Scientist: The target is an RNA polymerase sigma factor from Bacillaceae, possibly just one domain: MGIHQEDKECLYEARGQLKDEVVEYKQLLTELKIKANDLASCCPKNPDTRQEAIKVAKLISENRCLSTYIKKKKKPPLKELKRFPIEYHKTIKKYKKYIIALSIIYIKEFNHIKRYISL

The starting design is a 93-residue minibinder: GFSEEEFEEAVEEIEEIFREAEEEGNLDKVIARVRKMPLSSKTTEKFIEDFRLEYEHVEEIRELIGFPSSEAYKELFARLKKLLIAYLEDEYQ

Here is the predicted structure of the unmutated complex.
Amino acid sequence: MGIHQEDKECLYEARGQLKDEVVEYKQLLTELKIKANDLASCCPKNPDTRQEAIKVAKLISENRCLSTYIKKKKKPPLKELKRFPIEYHKTIKKYKKYIIALSIIYIKEFNHIKRYISL
Amino acid sequence: GFSEEEFEEAVEEIEEIFREAEEEGNLDKVIARVRKMPLSSKTTEKFIEDFRLEYEHVEEIRELIGFPSSEAYKELFARLKKLLIAYLEDEYQ
Repeated sequence: MGIHQEDKECLYEARGQLKDEVVEYKQLLTELKIKANDLASCCPKNPDTRQEAIKVAKLISENRCLSTYIKKKKKPPLKELKRFPIEYHKTIKKYKKYIIALSIIYIKEFNHIKRYISL
Repeated sequence: GFSEEEFEEAVEEIEEIFREAEEEGNLDKVIARVRKMPLSSKTTEKFIEDFRLEYEHVEEIRELIGFPSSEAYKELFARLKKLLIAYLEDEYQ
């Protein structure tokens, strides 16, 4: 009984938080000058390349200098991206906009977006 | 009011509804089947409203980032399934 009541309360809380996260994410993309239609068209079609892009976005968020730069300058940290291991350079060069957009999800810790779309 | 057997049968129906939703991605079919569950009309419509709102937000972000739907909804469906079972349990007390 208490578990099911908690499940109901958890779902309602998660729903409200997901909505808030989506609204904020869209606002941040606008600040970065990333158009919604452009972002989806930039998604890597190859699953391995997409997973590599996700991994790079995660690594960016784990680096305080890169994440702070993105939050404050609203720009890709081009100089610091060149310092990534060479194996990521092709993916970064081709999918930079997409990678930066994904990094916002991790930087802002949009945990509900991550859970519901399996990031 | 239901027997334990009737409750267990309803839970199995819920499991099937969401298994099929994951495979087919047919929201209207899920809604139609939920409306046939032994729940009050008020509870049923509340669940459907919550389902649609959550689905719309997840679909919005999935489409925004271009992710394939086959993996995007597992957590949402798991949470909605638990909620529907919880509503069913409340009706059986």

Where do they meet?

Colleague: Binder helix 3 lays I61, L64 and I65 against a largely hydrophobic surface including target V22, Y25 and I117. In the following loop, binder F67 rests against target R50, I54 and L119, while helix 4 runs past target Y116, L11 and K8. Every structure and binding outcome here comes from computation, not experiment.

Scientist: What's the likely effect of the binder replacements E63M/F67R/E75Q?

Colleague: A predicted loss in binding. Binder F67 gives up its aromatic ring for a positive charge near target R50, and E75Q removes the charge that pairs with target R115. Either could hurt, but the variant has no reliable pose to inspect.

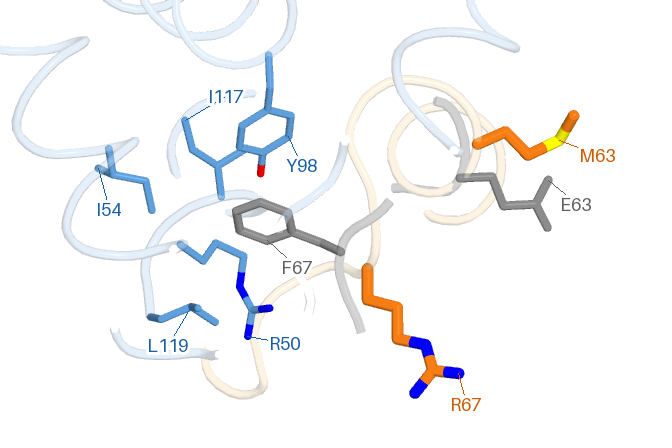
Binder F67R and E63M near target R50, I54 and L119, with old side chains gray, new ones orange and target residues blue. Only one of the repeated predictions is pictured each time, with dashes for its possible hydrogen bonds; the description keeps to bonds found in a majority of the models.

Scientist: Can I order G66M/Y87Q/Q93V without worrying about losing binding?

Colleague: No, predicted binding drops, and the binder's placement becomes uncertain. Its loop may need glycine's flexibility at 66, or it may miss Y87 leaning on target K8.

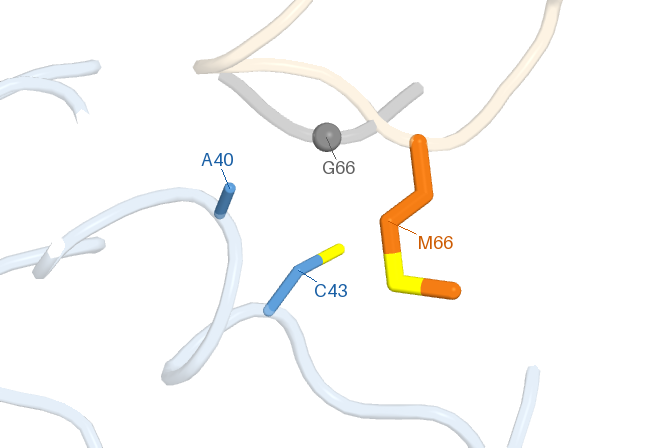
Binder G66M beside target A40 and C43.

Scientist: Is R79Q/D90Y deleterious to binding?

Colleague: No, it is predicted to be neutral. Binder Q79 loses a hydrogen bond to target Y116 but also removes a like charge near target R115, which may compensate. Binder Y90 trades a salt bridge with target K8 for packing against target I3.

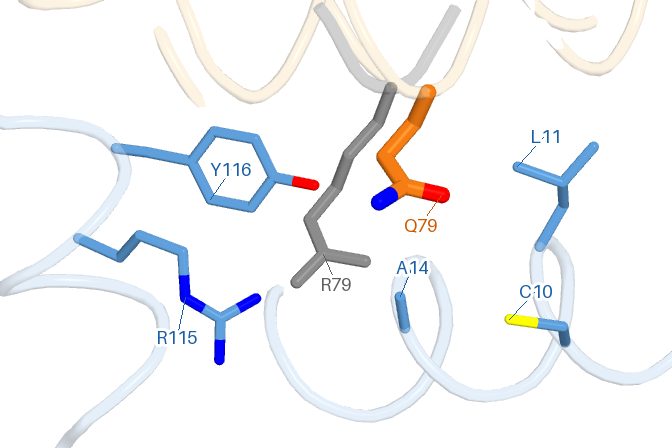
Binder R79Q with target L11, R115 and Y116.

Scientist: E63S/I85R: keep or toss, binding-wise?

Colleague: Keep; predicted binding improves, making this the current lead. The contacts offer no clear reason: binder residue 63 only grazes target A40 before and after, and 85 has no lasting partner. Elsewhere, binder F67 gains contact with target I117.

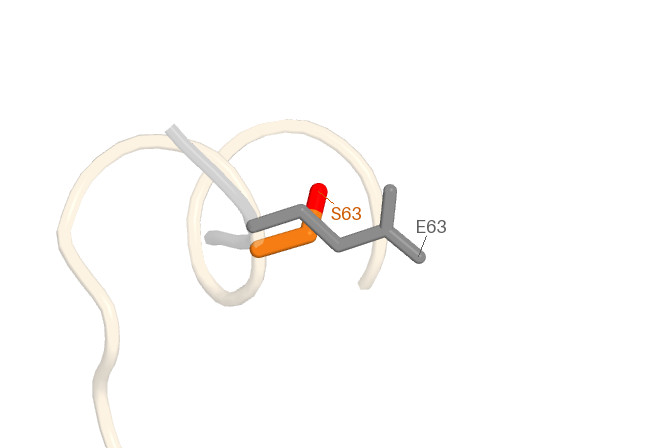
Binder E63S, with no target residue close enough to draw.

Scientist: True or false: with D50M/I61V/D90A, the binder no longer binds as well as the current lead.

Colleague: False; it is expected to bind just as well, and the lead stays. Binder M50 exchanges a salt bridge with target R15 for packing against target D7 and L11, perhaps an even trade. The smaller binder V61 still reaches target L18 and I113.

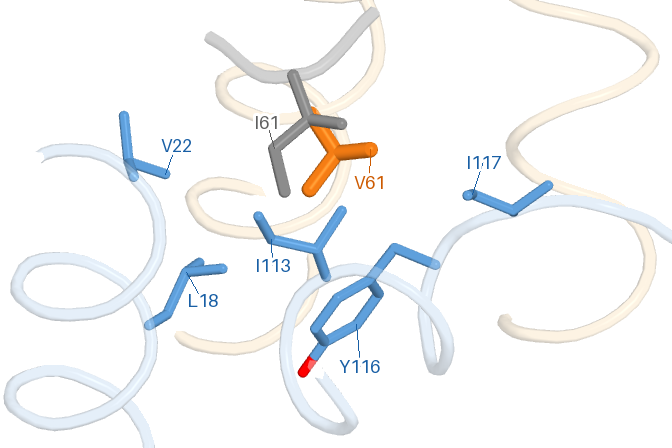
Binder I61V among target L18, I113, Y116 and I117.

Scientist: What's the likely effect of E60H/E71R?

Colleague: Binding is predicted to weaken. Binder E60 and E71 lose their salt bridges with target K26 and R50, respectively. The histidine hydrogen-bonds to target K26 and the arginine touches target S118, but these seem poor substitutes.

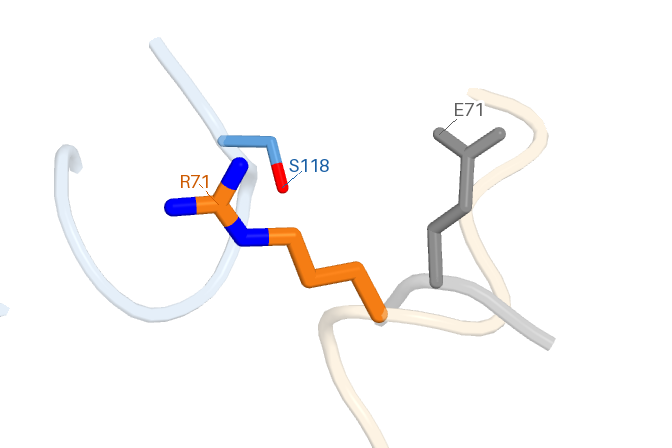
Binder E71R near target S118, with the old binder laid onto the new pose.

Scientist: Can I order I61M/I65L without risking binding?

Colleague: Yes, predicted binding holds steady, though the lead is unchanged. Both binder side chains remain hydrophobic, which probably suits this surface. The leucine adds contacts with target L39, L102 and I105, without evident benefit.

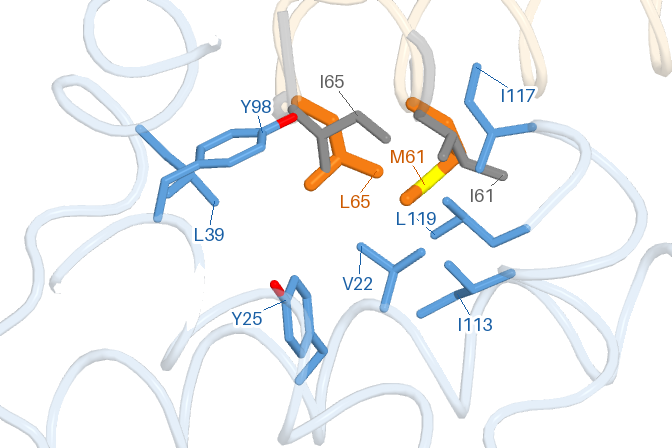
Binder I65L and I61M among target V22, L39, I113 and I117.

Scientist: Is I61Q/F67L deleterious?

Colleague: Yes, severely so in the prediction, which finds no dependable pose. Binder Q61 puts a polar amide where isoleucine meets target L18, I113 and I117, while binder L67 offers less surface than phenylalanine. Either or both could be responsible.

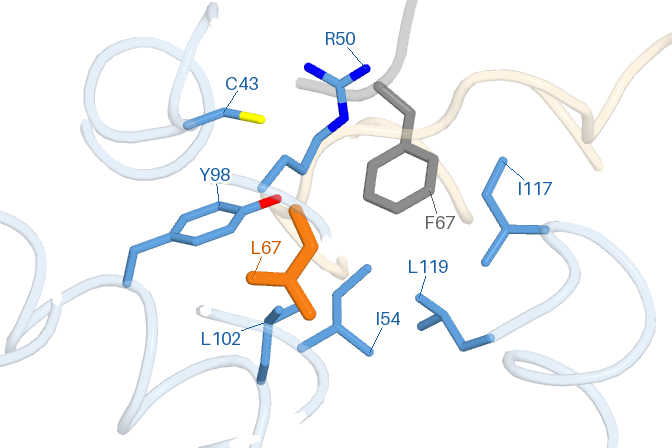
Binder F67L near target R50, I54 and I117, with the variant laid onto the earlier design's pose.

Scientist: L64E/R79Y: keep or toss?

Colleague: Toss; modelled binding worsens. Binder E64 keeps the backbone hydrogen bond with target A40 but loses leucine's contact with target Y25. A charge on that nonpolar patch may cost more than binder Y79 earns by packing and hydrogen-bonding with target L11.

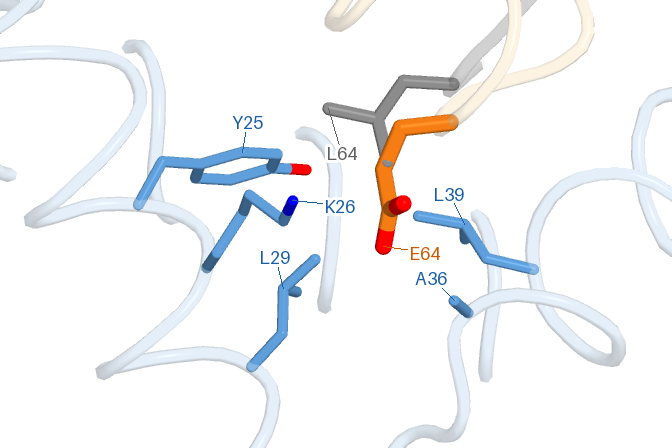
Binder L64E near target Y25, L29 and A36.

Scientist: True or false: L53E/E71P binds less well than the current lead.

Colleague: False; computed binding is about equal, so the lead stands. Binder residue 53 loses touch with target R15, and 71 loses its salt bridge with target R50. A bridge gained between binder E75 and target R115 may help offset that.

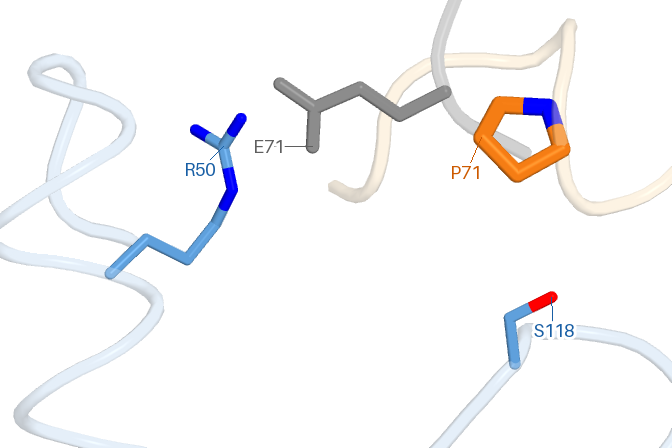
Binder E71P with target R50 and S118.

Scientist: What's the likely effect of H57L/K82I?

Colleague: A gain in binding is expected, and this becomes the current lead. Binder L57 keeps histidine's contact with target L18 and exchanges target R15 and Y116 for K19. Binder I82 reaches target L11, where lysine has no stable contact. Better nonpolar coverage of these target leucines is a plausible reason, though the replacements can't be separated.

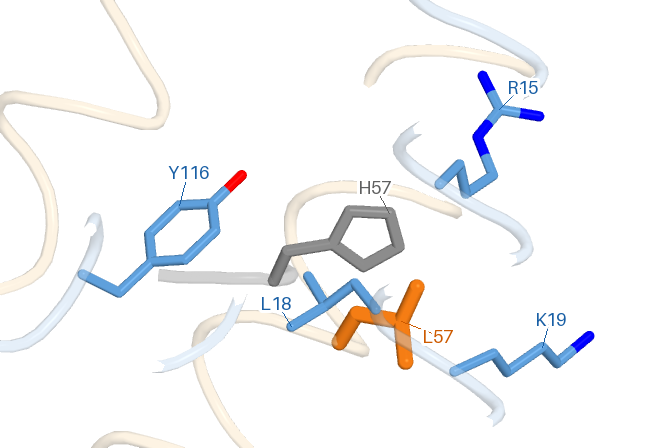
Binder H57L among target R15, L18, K19 and Y116.

Scientist: Can I order L53E/D90E without worrying about binding?

Colleague: Yes, binding is predicted to improve, and both carry forward. Binder E53 retains leucine's packing against target R15 and adds salt bridges with target R15 and K19, while binder E90 preserves the bridge to target K8. Charge pairing may explain it, but L53E forms no such bridges in the earlier variant, so context seems to matter.

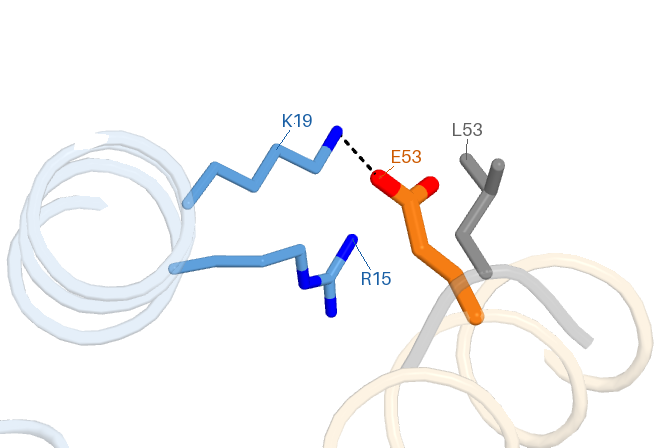
Binder L53E beside target R15 and K19.

Scientist: Is E54Q/K74E deleterious?

Colleague: No, it is neutral in the model and isn't adopted. Binder Q54 replaces a salt bridge to target R15 with a hydrogen bond and still bonds to target Y116, which apparently suffices here. Binder residue 74 stays out of the interface.

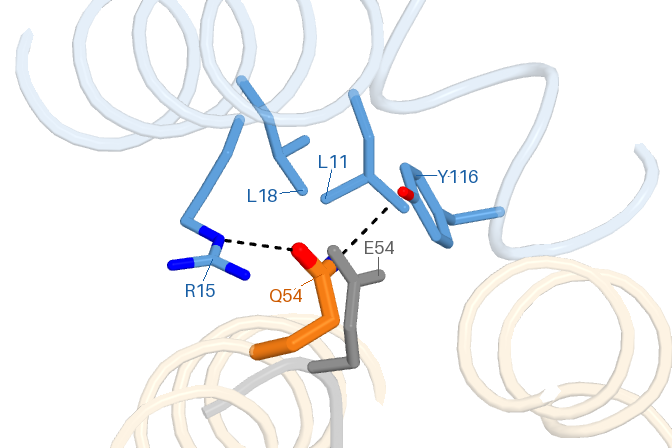
Binder E54Q with target R15 and Y116.

Scientist: I65V/R85L/E89Y: keep or toss?

Colleague: Either. Predicted binding is unaffected, so the lead remains. Binder V65 does what isoleucine does, touching target I117 and bonding through its backbone to target Y98. Binder L85 shifts from target H4 to M1 and I3, while binder Y89 stays against target H4 but loses a hydrogen bond to target Q5.

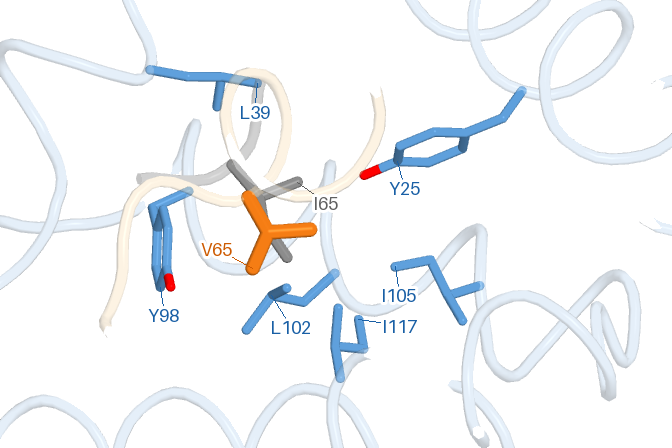
Binder I65V near target L39, Y98 and I117.

Scientist: True or false: I61V/E71K binds less well than the current lead.

Colleague: False; it is predicted to bind better and takes the lead. Binder residue 61 moves from target Y25, I113 and I117 to L18 and Y116. Binder K71 settles against target L119, whereas glutamate only brushes target R50 and S118. This repacking may help, but I61V also appears in a neutral variant, so valine can't take sole credit.

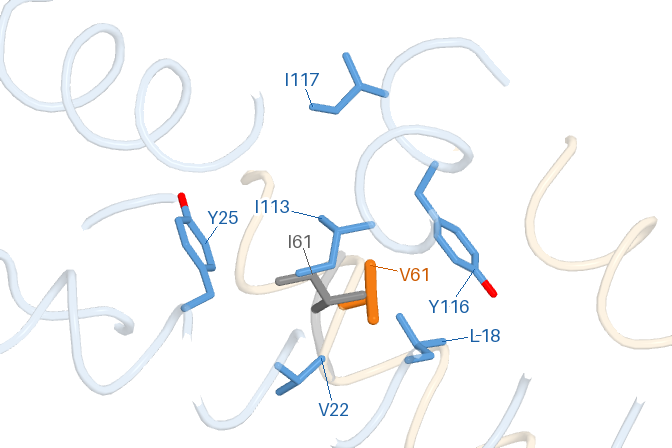
Binder I61V among target L18, Y25, I113 and Y116.

Scientist: What's the likely effect of E60V/F67W/L83K?

Colleague: A large predicted loss, with no trustworthy pose. Binder V60 cannot form the salt bridge to target K26, W67 may be too bulky beside target C43 and R50, and L83K brings a positive charge toward target K8 and L11. Any of these might contribute.

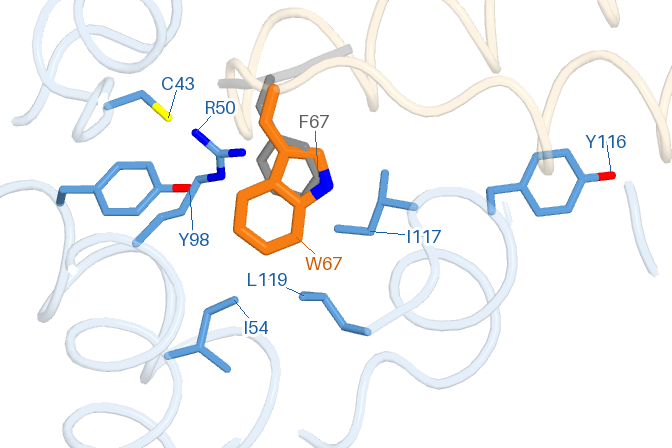
Binder F67W near target C43, R50 and I54.

Scientist: Can I order E54Q/S69N without losing binding?

Colleague: No, predicted binding drops sharply. Binder Q54 loses the salt bridge with target R15, though it gains a hydrogen bond to target Y116. Binder N69 loses serine's faint contacts, and V61 comes away from target L18 and Y116. Since E54Q is tolerated in an earlier lead, the missing bridge alone doesn't explain so large a drop.

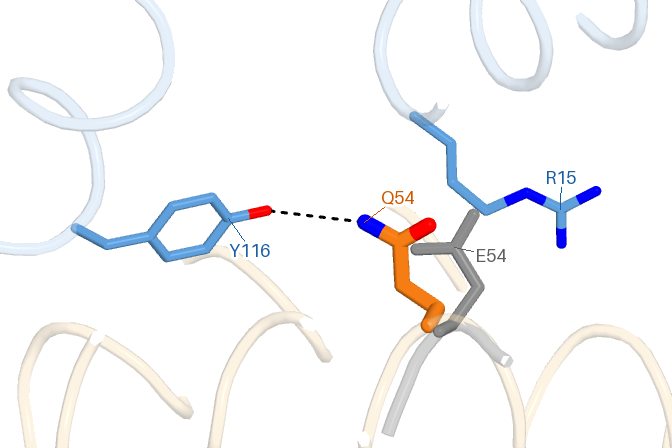
Binder E54Q beside target R15 and Y116.

Scientist: Is E54Q/I65R/Y87T deleterious?

Colleague: Yes, it is predicted to be strongly deleterious. Binder R65 brings charge into a hydrophobic site and loses the backbone hydrogen bond to target Y98. Binder T87 loses tyrosine's bond to target Y12, and Q54 again lacks the bridge to target R15. The losses may add up.

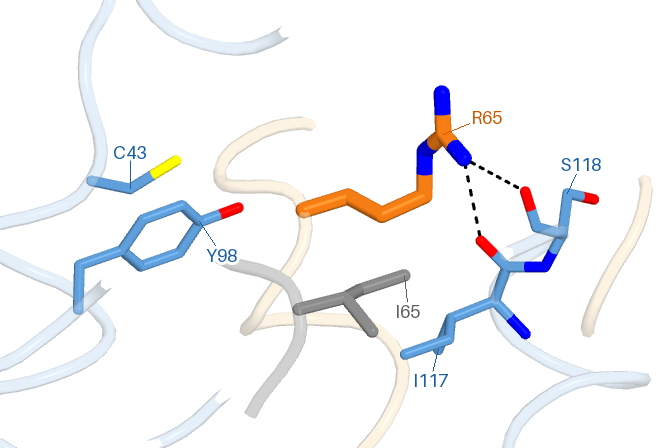
Binder I65R near target Y98 and I117, with the old binder laid onto the new pose.

Scientist: I48V/S69N/A72H: keep or toss?

Colleague: Keep; computed binding improves, giving a new lead. Binder H72 touches target Y116 as alanine does and adds a hydrogen bond to its backbone. That is a plausible but unproven cause, as binder residues 48 and 69 make little or no contact either way. S69N evidently isn't harmful in every combination.

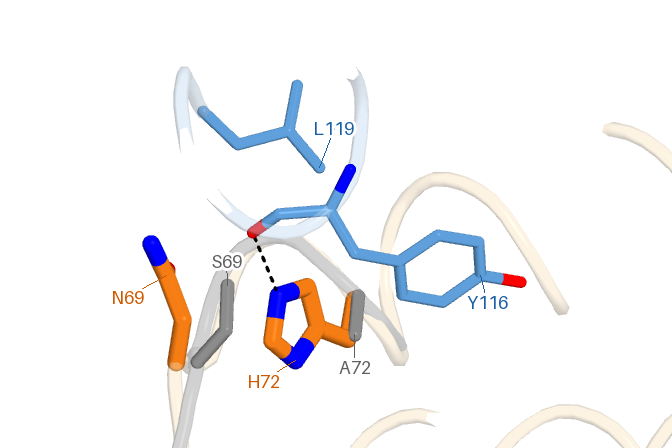
Binder A72H and S69N with target Y116 and L119.

Scientist: Which design comes out best overall?

Colleague: That variant, which is predicted to bind far better than the start and has a confidently modelled interface. It carries I48V/L53E/H57L/I61V/E63S/S69N/E71K/A72H/K82I/I85R/D90E, and its sequence is: GFSEEEFEEAVEEIEEIFREAEEEGNLDKVIARVRKMPLSSKTTEKFVEDFREEYELVEEVRSLIGFPNSKHYKELFARLKILLRAYLEEEYQ

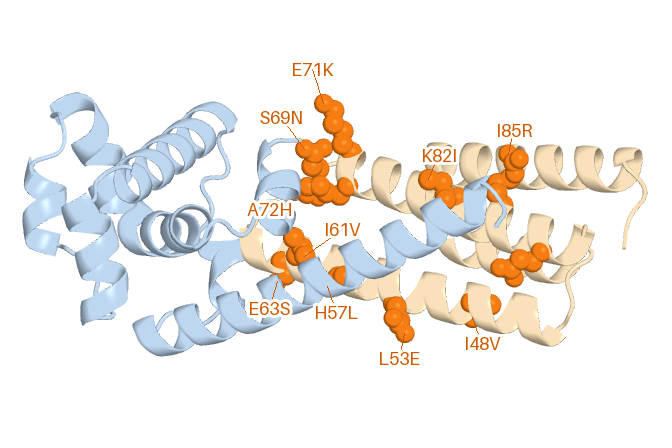
The final complex, with the target pale blue, the binder pale orange and side chains that differ from the start as orange spheres.

Scientist: So what does this target want from a binder?

Colleague: The predictions favor a hydrophobic center with acidic edges. Binder positions 57, 61, 64 and 65 suit aliphatic side chains against target L18, V22, Y25, Y116 and I117, with some freedom of size at 61 and 65. Binder I82 and L83 cover target L11, and F67 fits by target C43 and R50.

Around that center, they favor acids at binder 50, 53, 54, 60, 75 and 90, facing target R15, K19, K26, R115 and K8. Binder H72 and Y87 supply hydrogen bonds to target Y116 and Y12, respectively.

They argue against polar or charged side chains at binder 61, 64, 65 and 83, against removing the acid at 60, and against replacing G66 or F67. Each warning comes from combined replacements, so it marks a risk rather than an isolated cause.